# Nanobody substitutions against a DUF4936 domain-containing protein

The target was a DUF4936 domain-containing protein from Betaproteobacteria.

Target sequence, possibly a single domain: MPCSYYIYYRVDLATAAASEARIRELLTAVLKTTGVRGRLMKKRNEPNLWMEVYENVANEAKFEWELAEAVEHLKVQELLLPGTPRHIECFQPQ

Starting nanobody, numbered sequentially along the chain: QVQLQESGGGLVQAGGSLRLSCAASGRTSYIYFDGWFRQAPGKEREFVAAIEVPGGKTYDADSVKGRFAISRDNAKNTVYLQMNSLKPEDTAVYYCAAIELDYGDGGRVLLSYWGQGTQVTVSS

Co-folded model of the target and the binder:
């Protein structure tokens, strides 16, 4: 049963260019290990709120492990505005 | 906090069977996966199988589909990998793994845990 993942968080705008580069490395790493192509989106009129979107994930377990490992390896938590979380939501089709 | 202990590895002839076990402790999450990965010398770590807890949905890598079966004993907090029709290509260190969904500060956070690994060697 495919699931789509919506992952959002706030970044520090002072380092946004470097942070975007590292998130694009994350998207590349996840694509390599899972075959799932992600997208980075930024909230309109709220430029420090970013969203990664990964749609139609068939093997949810493998995807979540590979994503967690890539986030750790790339130190993605360091990009976040201090004291704010990286939220992960999963939605399934009707 | 989650601690994972594998057992059941060893040497087996091609066509044979082994059953791996992984006992888990320290688990407090609401929704998570238990699973197995493997790593052969000189190769990348490879997903093998997983089971969703508590729902019981299973996932298999194509390379082991029909030959390996993952199952879980909820009372013992133990996950099993039944490996049948073993091939020399299945030779690897097998790692028990868990992924935890932590609903901390306003969101779902993924945390991964790994065991130390158990060697499986399949001879011709």
């Amino acid at each position: 049963m495919p699931c789509s993942y919506y992952i959002y968080y706030r970044v520090d705008l002072a380092t946004a260019a470097a942070s975007e580069a590292r998130i694009r490395e994350l998207l590349t790493a996840v694509l390599k290990t899972t075959g799932v192509r992600g997208r980075l989106m930024k909230k309109r009129n709220e430029p420090n709120l970013w969203m990664e979107v990964y749609e139609n994930v068939a093997n949810e377990a493998k995807f979540e492990w590979e994503l967690a490992e890539a986030v750790e390896h790339l130190k993605v938590q360091e990009l976040l505005l201090p004291g704010t979380p990286r939220h992960i939501e999963c939605f399934q089709p009707q | 906090q989650v601690q994972l202990q594998e057992s059941g590895g060893g040497l087996v002839q091609a066509g044979g069977s082994l059953r791996l076990s992984c006992a888990a402790s320290g688990r407090t999450s609401y929704i998570y996966f238990d699973g197995w990965f493997r790593q052969a010398p000189g190769k990348e770590r490879e997903f093998v199988a997983a089971i969703e807890v508590p729902g019981g949905k299973t996932y298999d890598a194509d390379s082991v589909k029909g030959r390996f079966a993952i199952s879980r004993d909820n009372a013992k907090n133990t996950v099993y990998l039944q490996m049948n029709s073993l091939k020399p290509e299945d030779t690897a260190v097998y790692y028990c793994a868990a992924i935890e969904l932590d609903y901390g500060d306003g969101g779902r956070v993924l945390l991964s845990y790994w065991g130390q690994g158990t060697q499986v060697t399949v001879s011709s």

All structures and outcomes were computed predictions, not laboratory measurements.

## Trial 1: Tyr59Ser/Ala98Glu/Asp105Gly

Tyr59Ser/Ala98Glu/Asp105Gly weakened the modelled interaction relative to the starting nanobody, the initial reference. Binder Tyr59 in CDR2 had rested against target Asn59, Glu60 and Ala61 and hydrogen-bonded to Glu60, whereas the two CDR3 residues were peripheral. The variant could not be placed reliably. Losing the aromatic ring was a plausible cause, although no substitution was isolated.

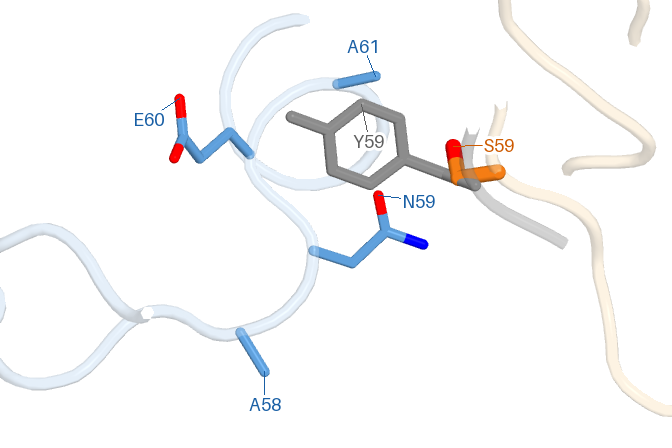
Tyr59Ser beside target Asn59, Glu60 and Ala61, with the old side chain gray, the new one orange and target residues blue. The close-ups each come from a single predicted structure, whose polar contacts are dashed; the discussion ignores those that don't recur across predictions.

## Trial 2: Phe33Leu/Ala50Ser/Leu110Lys

Phe33Leu/Ala50Ser/Leu110Lys was expected to hurt considerably. In the reference, Phe33 in CDR1 covered target Glu60, Ala61, Glu64 and Trp65, Ala50 in CDR2 met Trp65, and Leu110 in CDR3 lay against Glu64 and Ile88. No dependable binding mode emerged, perhaps because these nonpolar contacts all became smaller or more polar at once.

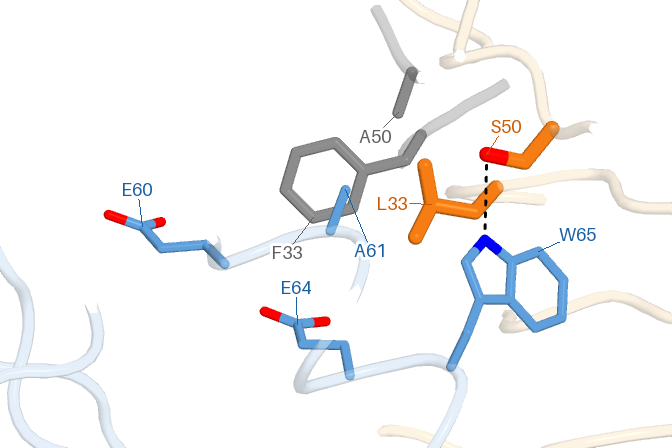
Phe33Leu and Ala50Ser near target Glu60, Ala61, Glu64 and Trp65.

## Trial 3: Tyr59Trp/Ala97Tyr

With Tyr59Trp/Ala97Tyr, the modelled interaction became much weaker. Both substitutions enlarged residues already touching the target, Tyr59 at target Asn59 to Ala61 and Ala97 in CDR3 at target Trp65. Crowding was a possible explanation, but the variant's position was too uncertain to confirm it.

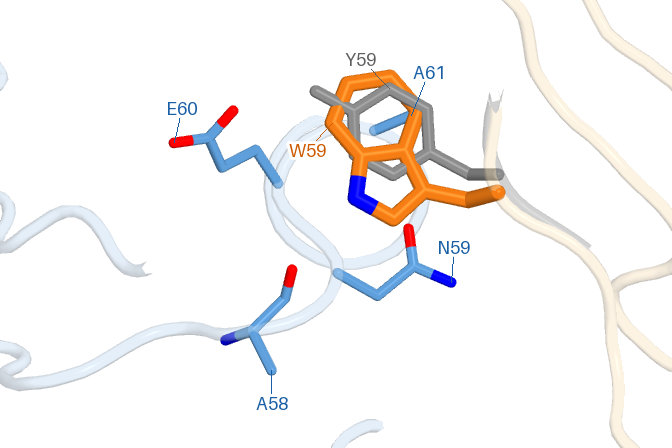
Tyr59Trp, laid onto the earlier design's pose, beside target Asn59, Glu60 and Ala61.

## Trial 4: Gly35Ala/Arg108Lys

Gly35Ala/Arg108Lys sharply weakened the modelled interaction. Gly35 in CDR1 had only grazed target Trp65, while Arg108 in CDR3 lay against target Ile88 and formed a backbone hydrogen bond with it. No reliable complex was predicted. Lysine preserved the charge, so its different shape or the added methyl group near Trp65 may have mattered.

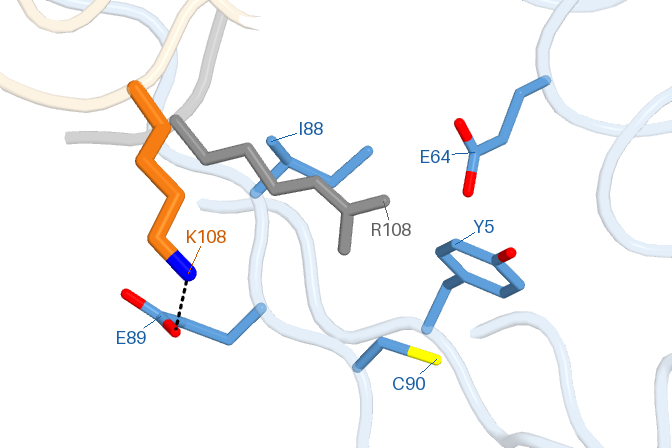
Arg108Lys near target Glu64, Ile88 and Glu89.

## Trial 5: Asp34Met

Asp34Met strengthened the modelled interaction, and the variant became the reference. This CDR1 position made only marginal contact with target Trp65 before and after, so contacts did not explain the gain. Removing a negative charge may have suited the glutamate-rich target surface or the nanobody's own fold.

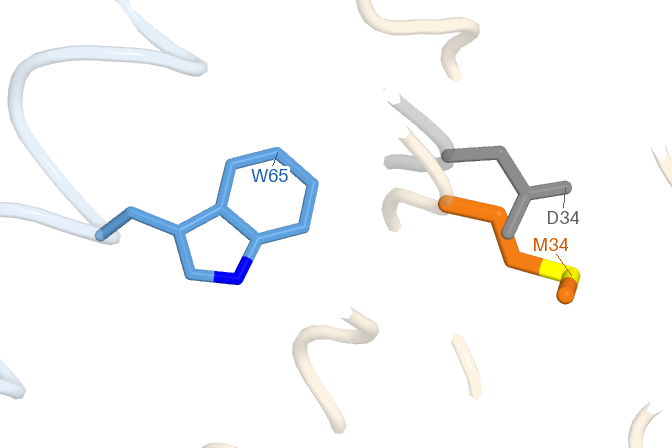
Asp34Met near target Trp65.

## Trial 6: Ala50Val/Tyr59Trp/Leu110Gly

A much weaker modelled interaction followed Ala50Val/Tyr59Trp/Leu110Gly. The substitutions added bulk against target Trp65 and Asn59 to Ala61, and removed the side chain that had covered target Glu64 and Ile88. The variant had no trustworthy placement, and crowding could not be distinguished from lost packing.

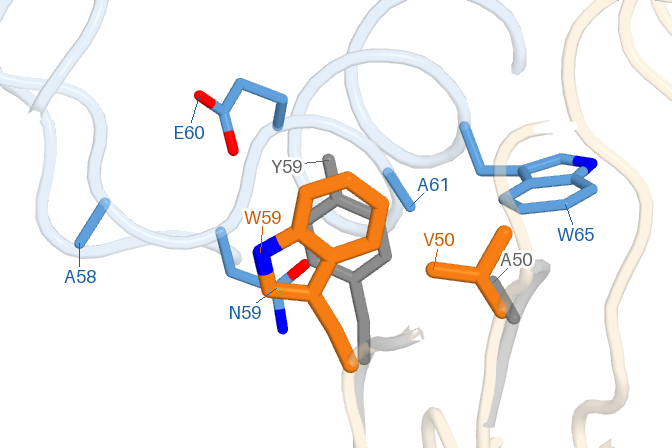
Tyr59Trp and Ala50Val, laid onto the earlier design's pose, near target Asn59, Glu60, Ala61 and Trp65.

## Trial 7: Ile99Leu/Val109Arg

Ile99Leu/Val109Arg, both in CDR3, was expected to help and was carried into the reference. Leu99 kept isoleucine's contact with target Trp65 and also reached Glu64. Val109 had brushed target Pro85 and Arg86, whereas Arg109 lay against Gln77. Binder Phe47 gained contact with target Ala61, although Tyr59 lost its hydrogen bond to target Glu60. Leucine's different branching or arginine's reach and charge could have contributed.

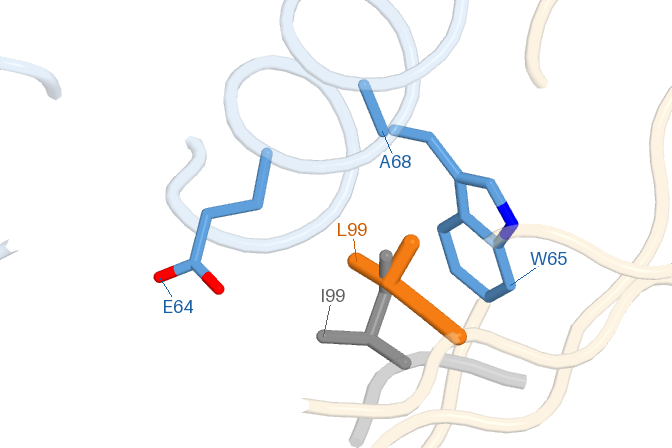
Ile99Leu beside target Glu64, Trp65 and Ala68.

## Trial 8: Ala97Lys/Leu99Phe

Ala97Lys/Leu99Phe made the modelled interaction far weaker. Both original residues had touched target Trp65, with Leu99 also meeting Glu64. The variant could not be positioned with confidence, suggesting that this site had little room for a long charged chain, an extra ring, or both.

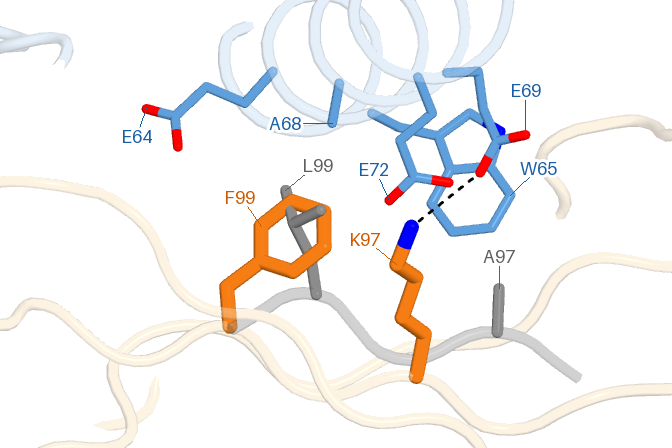
Leu99Phe and Ala97Lys near target Glu64, Trp65, Ala68 and Glu69.

## Trial 9: Tyr59Phe/Gly107Ser

Tyr59Phe/Gly107Ser left the modelled interaction essentially unchanged, and the reference was retained. Phe59 preserved the packing on target Asn59, Glu60 and Ala61, suggesting that the ring mattered more than the hydroxyl. Ser107 in CDR3 skimmed target Arg86 as well as Pro85, while binder Arg108 lost a salt bridge that it made with target Glu89 in the reference.

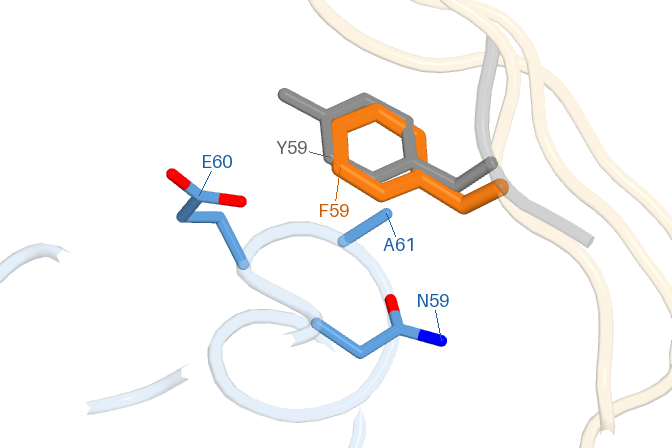
Tyr59Phe beside target Asn59, Glu60 and Ala61.

## Trial 10: Gly35Asn/Gly106Ser/Arg108Tyr

Gly35Asn/Gly106Ser/Arg108Tyr was expected to hurt substantially. Ser106, replacing a peripheral CDR3 glycine, formed a backbone hydrogen bond with target Arg86, and Tyr108 exchanged the Glu89 salt bridge for packing on target Ile88. Asn35 lightly touched target Ala61 and Trp65. Binder Ser112 gained contact with Trp65, but binder Phe33 and Phe47 lost it, and Phe47 also left Ala61. Disturbed aromatic packing may have outweighed the gains.

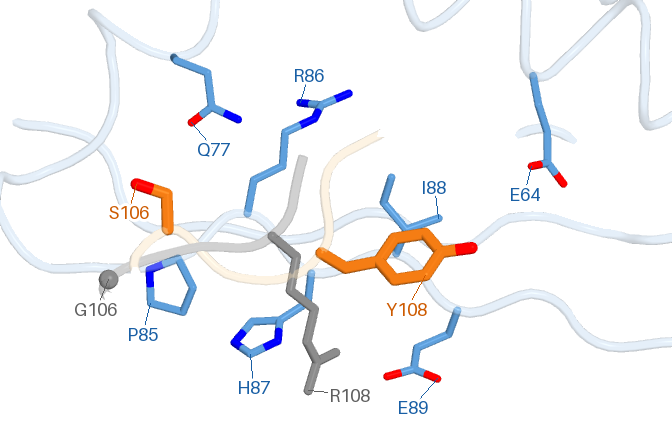
Arg108Tyr and Gly106Ser near target Arg86, Ile88 and Glu89.

## Trial 11: Ala50Val/Gly106Ala/Arg108Lys

The modelled interaction was again far weaker with Ala50Val/Gly106Ala/Arg108Lys. Val50 touched target Ala61 as well as Trp65, but binder Phe47 lost its Trp65 contact, possibly displaced by the larger neighbor. Ala106 gained a backbone hydrogen bond with target Arg86. Lys108 did not keep the Glu89 salt bridge and only grazed target Arg86 and Ile88.

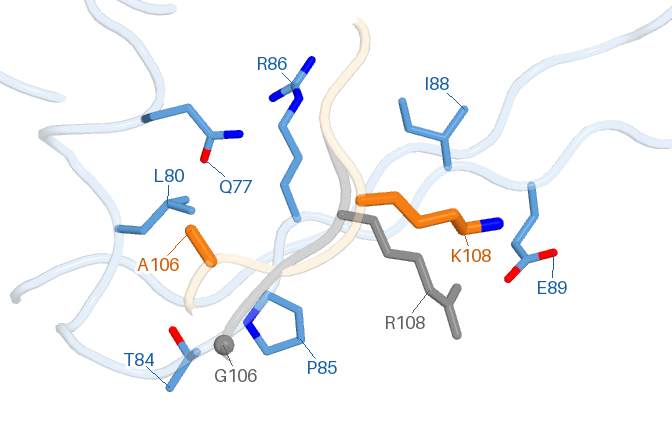
Arg108Lys and Gly106Ala near target Arg86, Ile88 and Glu89.

## Trial 12: Leu99Arg/Arg109Gln/Leu110Pro

Leu99Arg/Arg109Gln/Leu110Pro weakened the modelled interaction. Arg99 kept target Trp65 but lost Glu64, Pro110 gave up the packing on Glu64 and Ile88, and Gln109 hydrogen-bonded to Gln77.

Elsewhere, binder Tyr59 and Ser112 gained hydrogen bonds to target Glu60 and Trp65, respectively. However, binder Phe33, Ala50 and Arg108 lost their respective contacts with target Glu60, Trp65 and Glu89, and binder Glu52 approached the like-charged Glu60. The new hydrogen bonds apparently did not compensate.

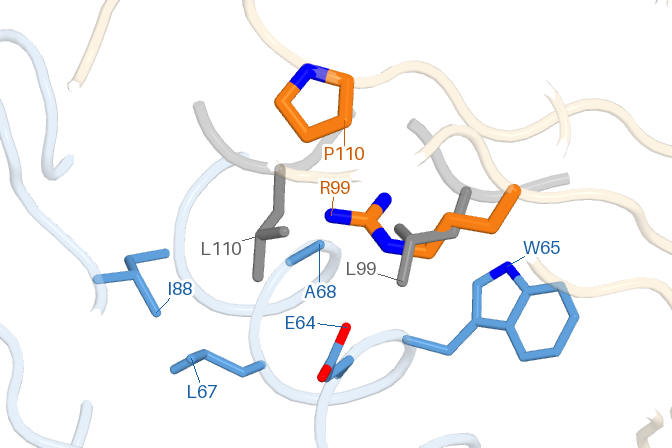
Leu99Arg and Leu110Pro near target Glu64, Trp65 and Ile88.

## Trial 13: Phe33Ile/Gly35Thr/Leu99Arg

Phe33Ile/Gly35Thr/Leu99Arg was expected to hurt severely. All three positions had bordered target Trp65, and no credible pose was obtained once they changed. Removing a ring, filling the space beside glycine or introducing a charge could each have disturbed that packing.

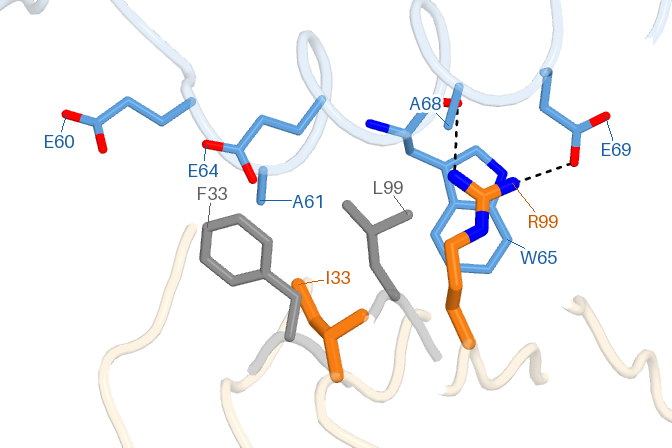
Leu99Arg and Phe33Ile near target Ala61, Glu64 and Trp65.

## Trial 14: Tyr32Lys/Phe33Tyr/Pro54Ser

Tyr32Lys/Phe33Tyr/Pro54Ser gave a stronger modelled interaction and became the reference. In CDR1, Lys32 turned a glancing contact with target Glu64 into a salt bridge. Tyr33 kept the packing on target Ala61, Glu64 and Trp65, lost that on Glu60, and hydrogen-bonded to Glu64. Position 54 in CDR2 still made no persistent contact.

Binder Tyr59 regained its hydrogen bond to target Glu60, while Phe47 lost contact with target Ala61. Better pairing with the Glu64 carboxylate was a plausible source of the joint gain.

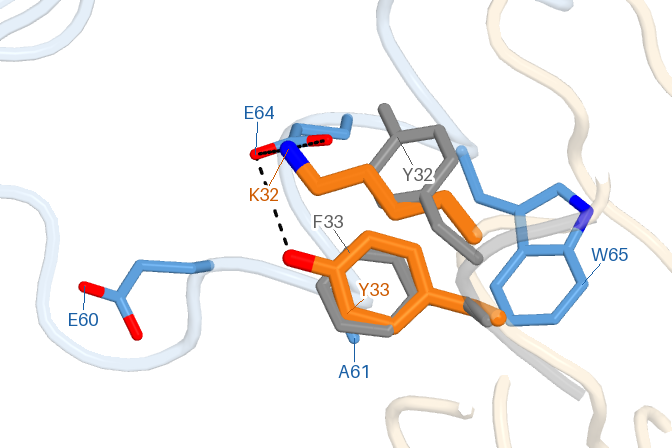
Phe33Tyr and Tyr32Lys near target Ala61, Glu64 and Trp65.

## Trial 15: Tyr33Phe/Arg108Tyr

Tyr33Phe/Arg108Tyr made little difference to the modelled interaction and was not adopted. Phe33 kept the packing but lost the hydrogen bond to target Glu64. Arg108 had become peripheral in this reference, and Tyr108 settled against target His87. Binder Phe47 recovered target Ala61, while binder Arg45 lost a salt bridge to target Glu69 and Tyr59 its bond to target Glu60. Neither the Tyr33 hydroxyl nor Arg108 appeared essential here, although opposing effects could have cancelled.

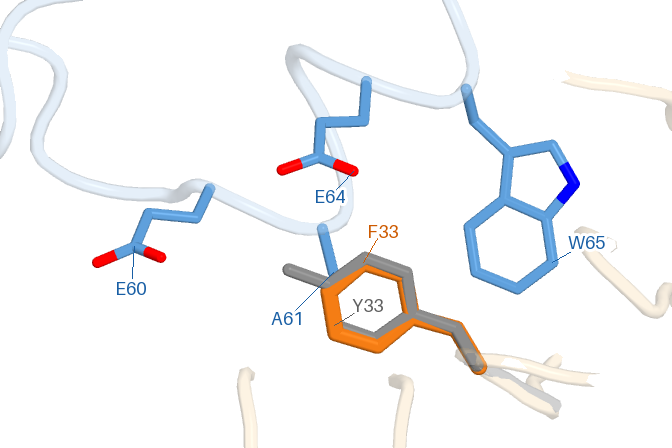
Tyr33Phe beside target Ala61, Glu64 and Trp65.

## Trial 16: Met34Gln

With Met34Gln, the modelled interaction stayed about the same, so Met34 was kept. Both residues made only slight contact with target Trp65. This suggested that the earlier gain came from removing aspartate rather than from anything specific to methionine.

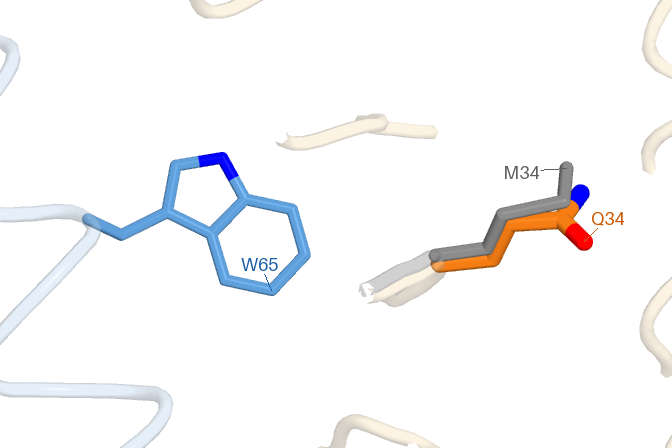
Met34Gln near target Trp65.

## Trial 17: Ala97Ile

Ala97Ile weakened the modelled interaction. Ile97 still touched target Trp65, but binder Ala50 no longer did. The branched side chain may have shifted the fit around the indole ring, consistent with the losses in variants carrying tyrosine or lysine here.

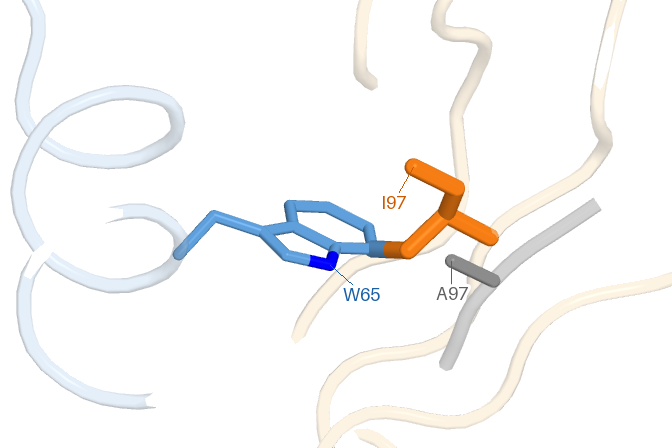
Ala97Ile beside target Trp65.

## Final design and what the predictions favored

The best design was the reference from trial 14, carrying Tyr32Lys/Phe33Tyr/Asp34Met/Pro54Ser/Ile99Leu/Val109Arg. Its modelled interaction was much stronger than that of the starting nanobody, and its interface was predicted with confidence.

Final sequence: QVQLQESGGGLVQAGGSLRLSCAASGRTSYIKYMGWFRQAPGKEREFVAAIEVSGGKTYDADSVKGRFAISRDNAKNTVYLQMNSLKPEDTAVYYCAALELDYGDGGRRLLSYWGQGTQVTVSS

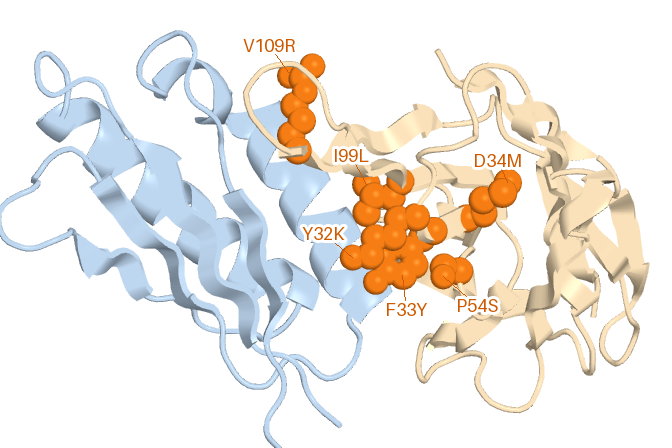
The final complex, with the target pale blue, the binder pale orange and side chains that differ from the start as orange spheres.

The predictions favored a close, largely nonpolar fit around target Trp65, supplied by binder Tyr33, framework Phe37 and Phe47, Ala50, Ala97 and Leu99. Tyrosine or phenylalanine suited binder positions 33 and 59, the latter covering target Asn59 to Ala61. Leucine at 110 covered target Glu64 and Ile88, and an uncharged residue was preferred to aspartate at 34.

Around this core, the favored design met the target's glutamates with positive charges and hydrogen-bond donors. Binder Lys32 and Tyr33 engaged Glu64, Lys57 and Tyr59 engaged Glu60, Arg45 paired with Glu66 and Glu69, and Ser112 and Trp114 hydrogen-bonded to Glu69.

The predictions argued most directly against enlarging binder Ala97. On the weaker evidence of combined substitutions, they also disfavored replacing Gly35, Ala50 or Leu110, losing the ring at 33, and placing serine or tryptophan at 59, phenylalanine or arginine at 99, or lysine at 108. New hydrogen bonds were not expected to rescue a design that disturbed the packing around target Trp65.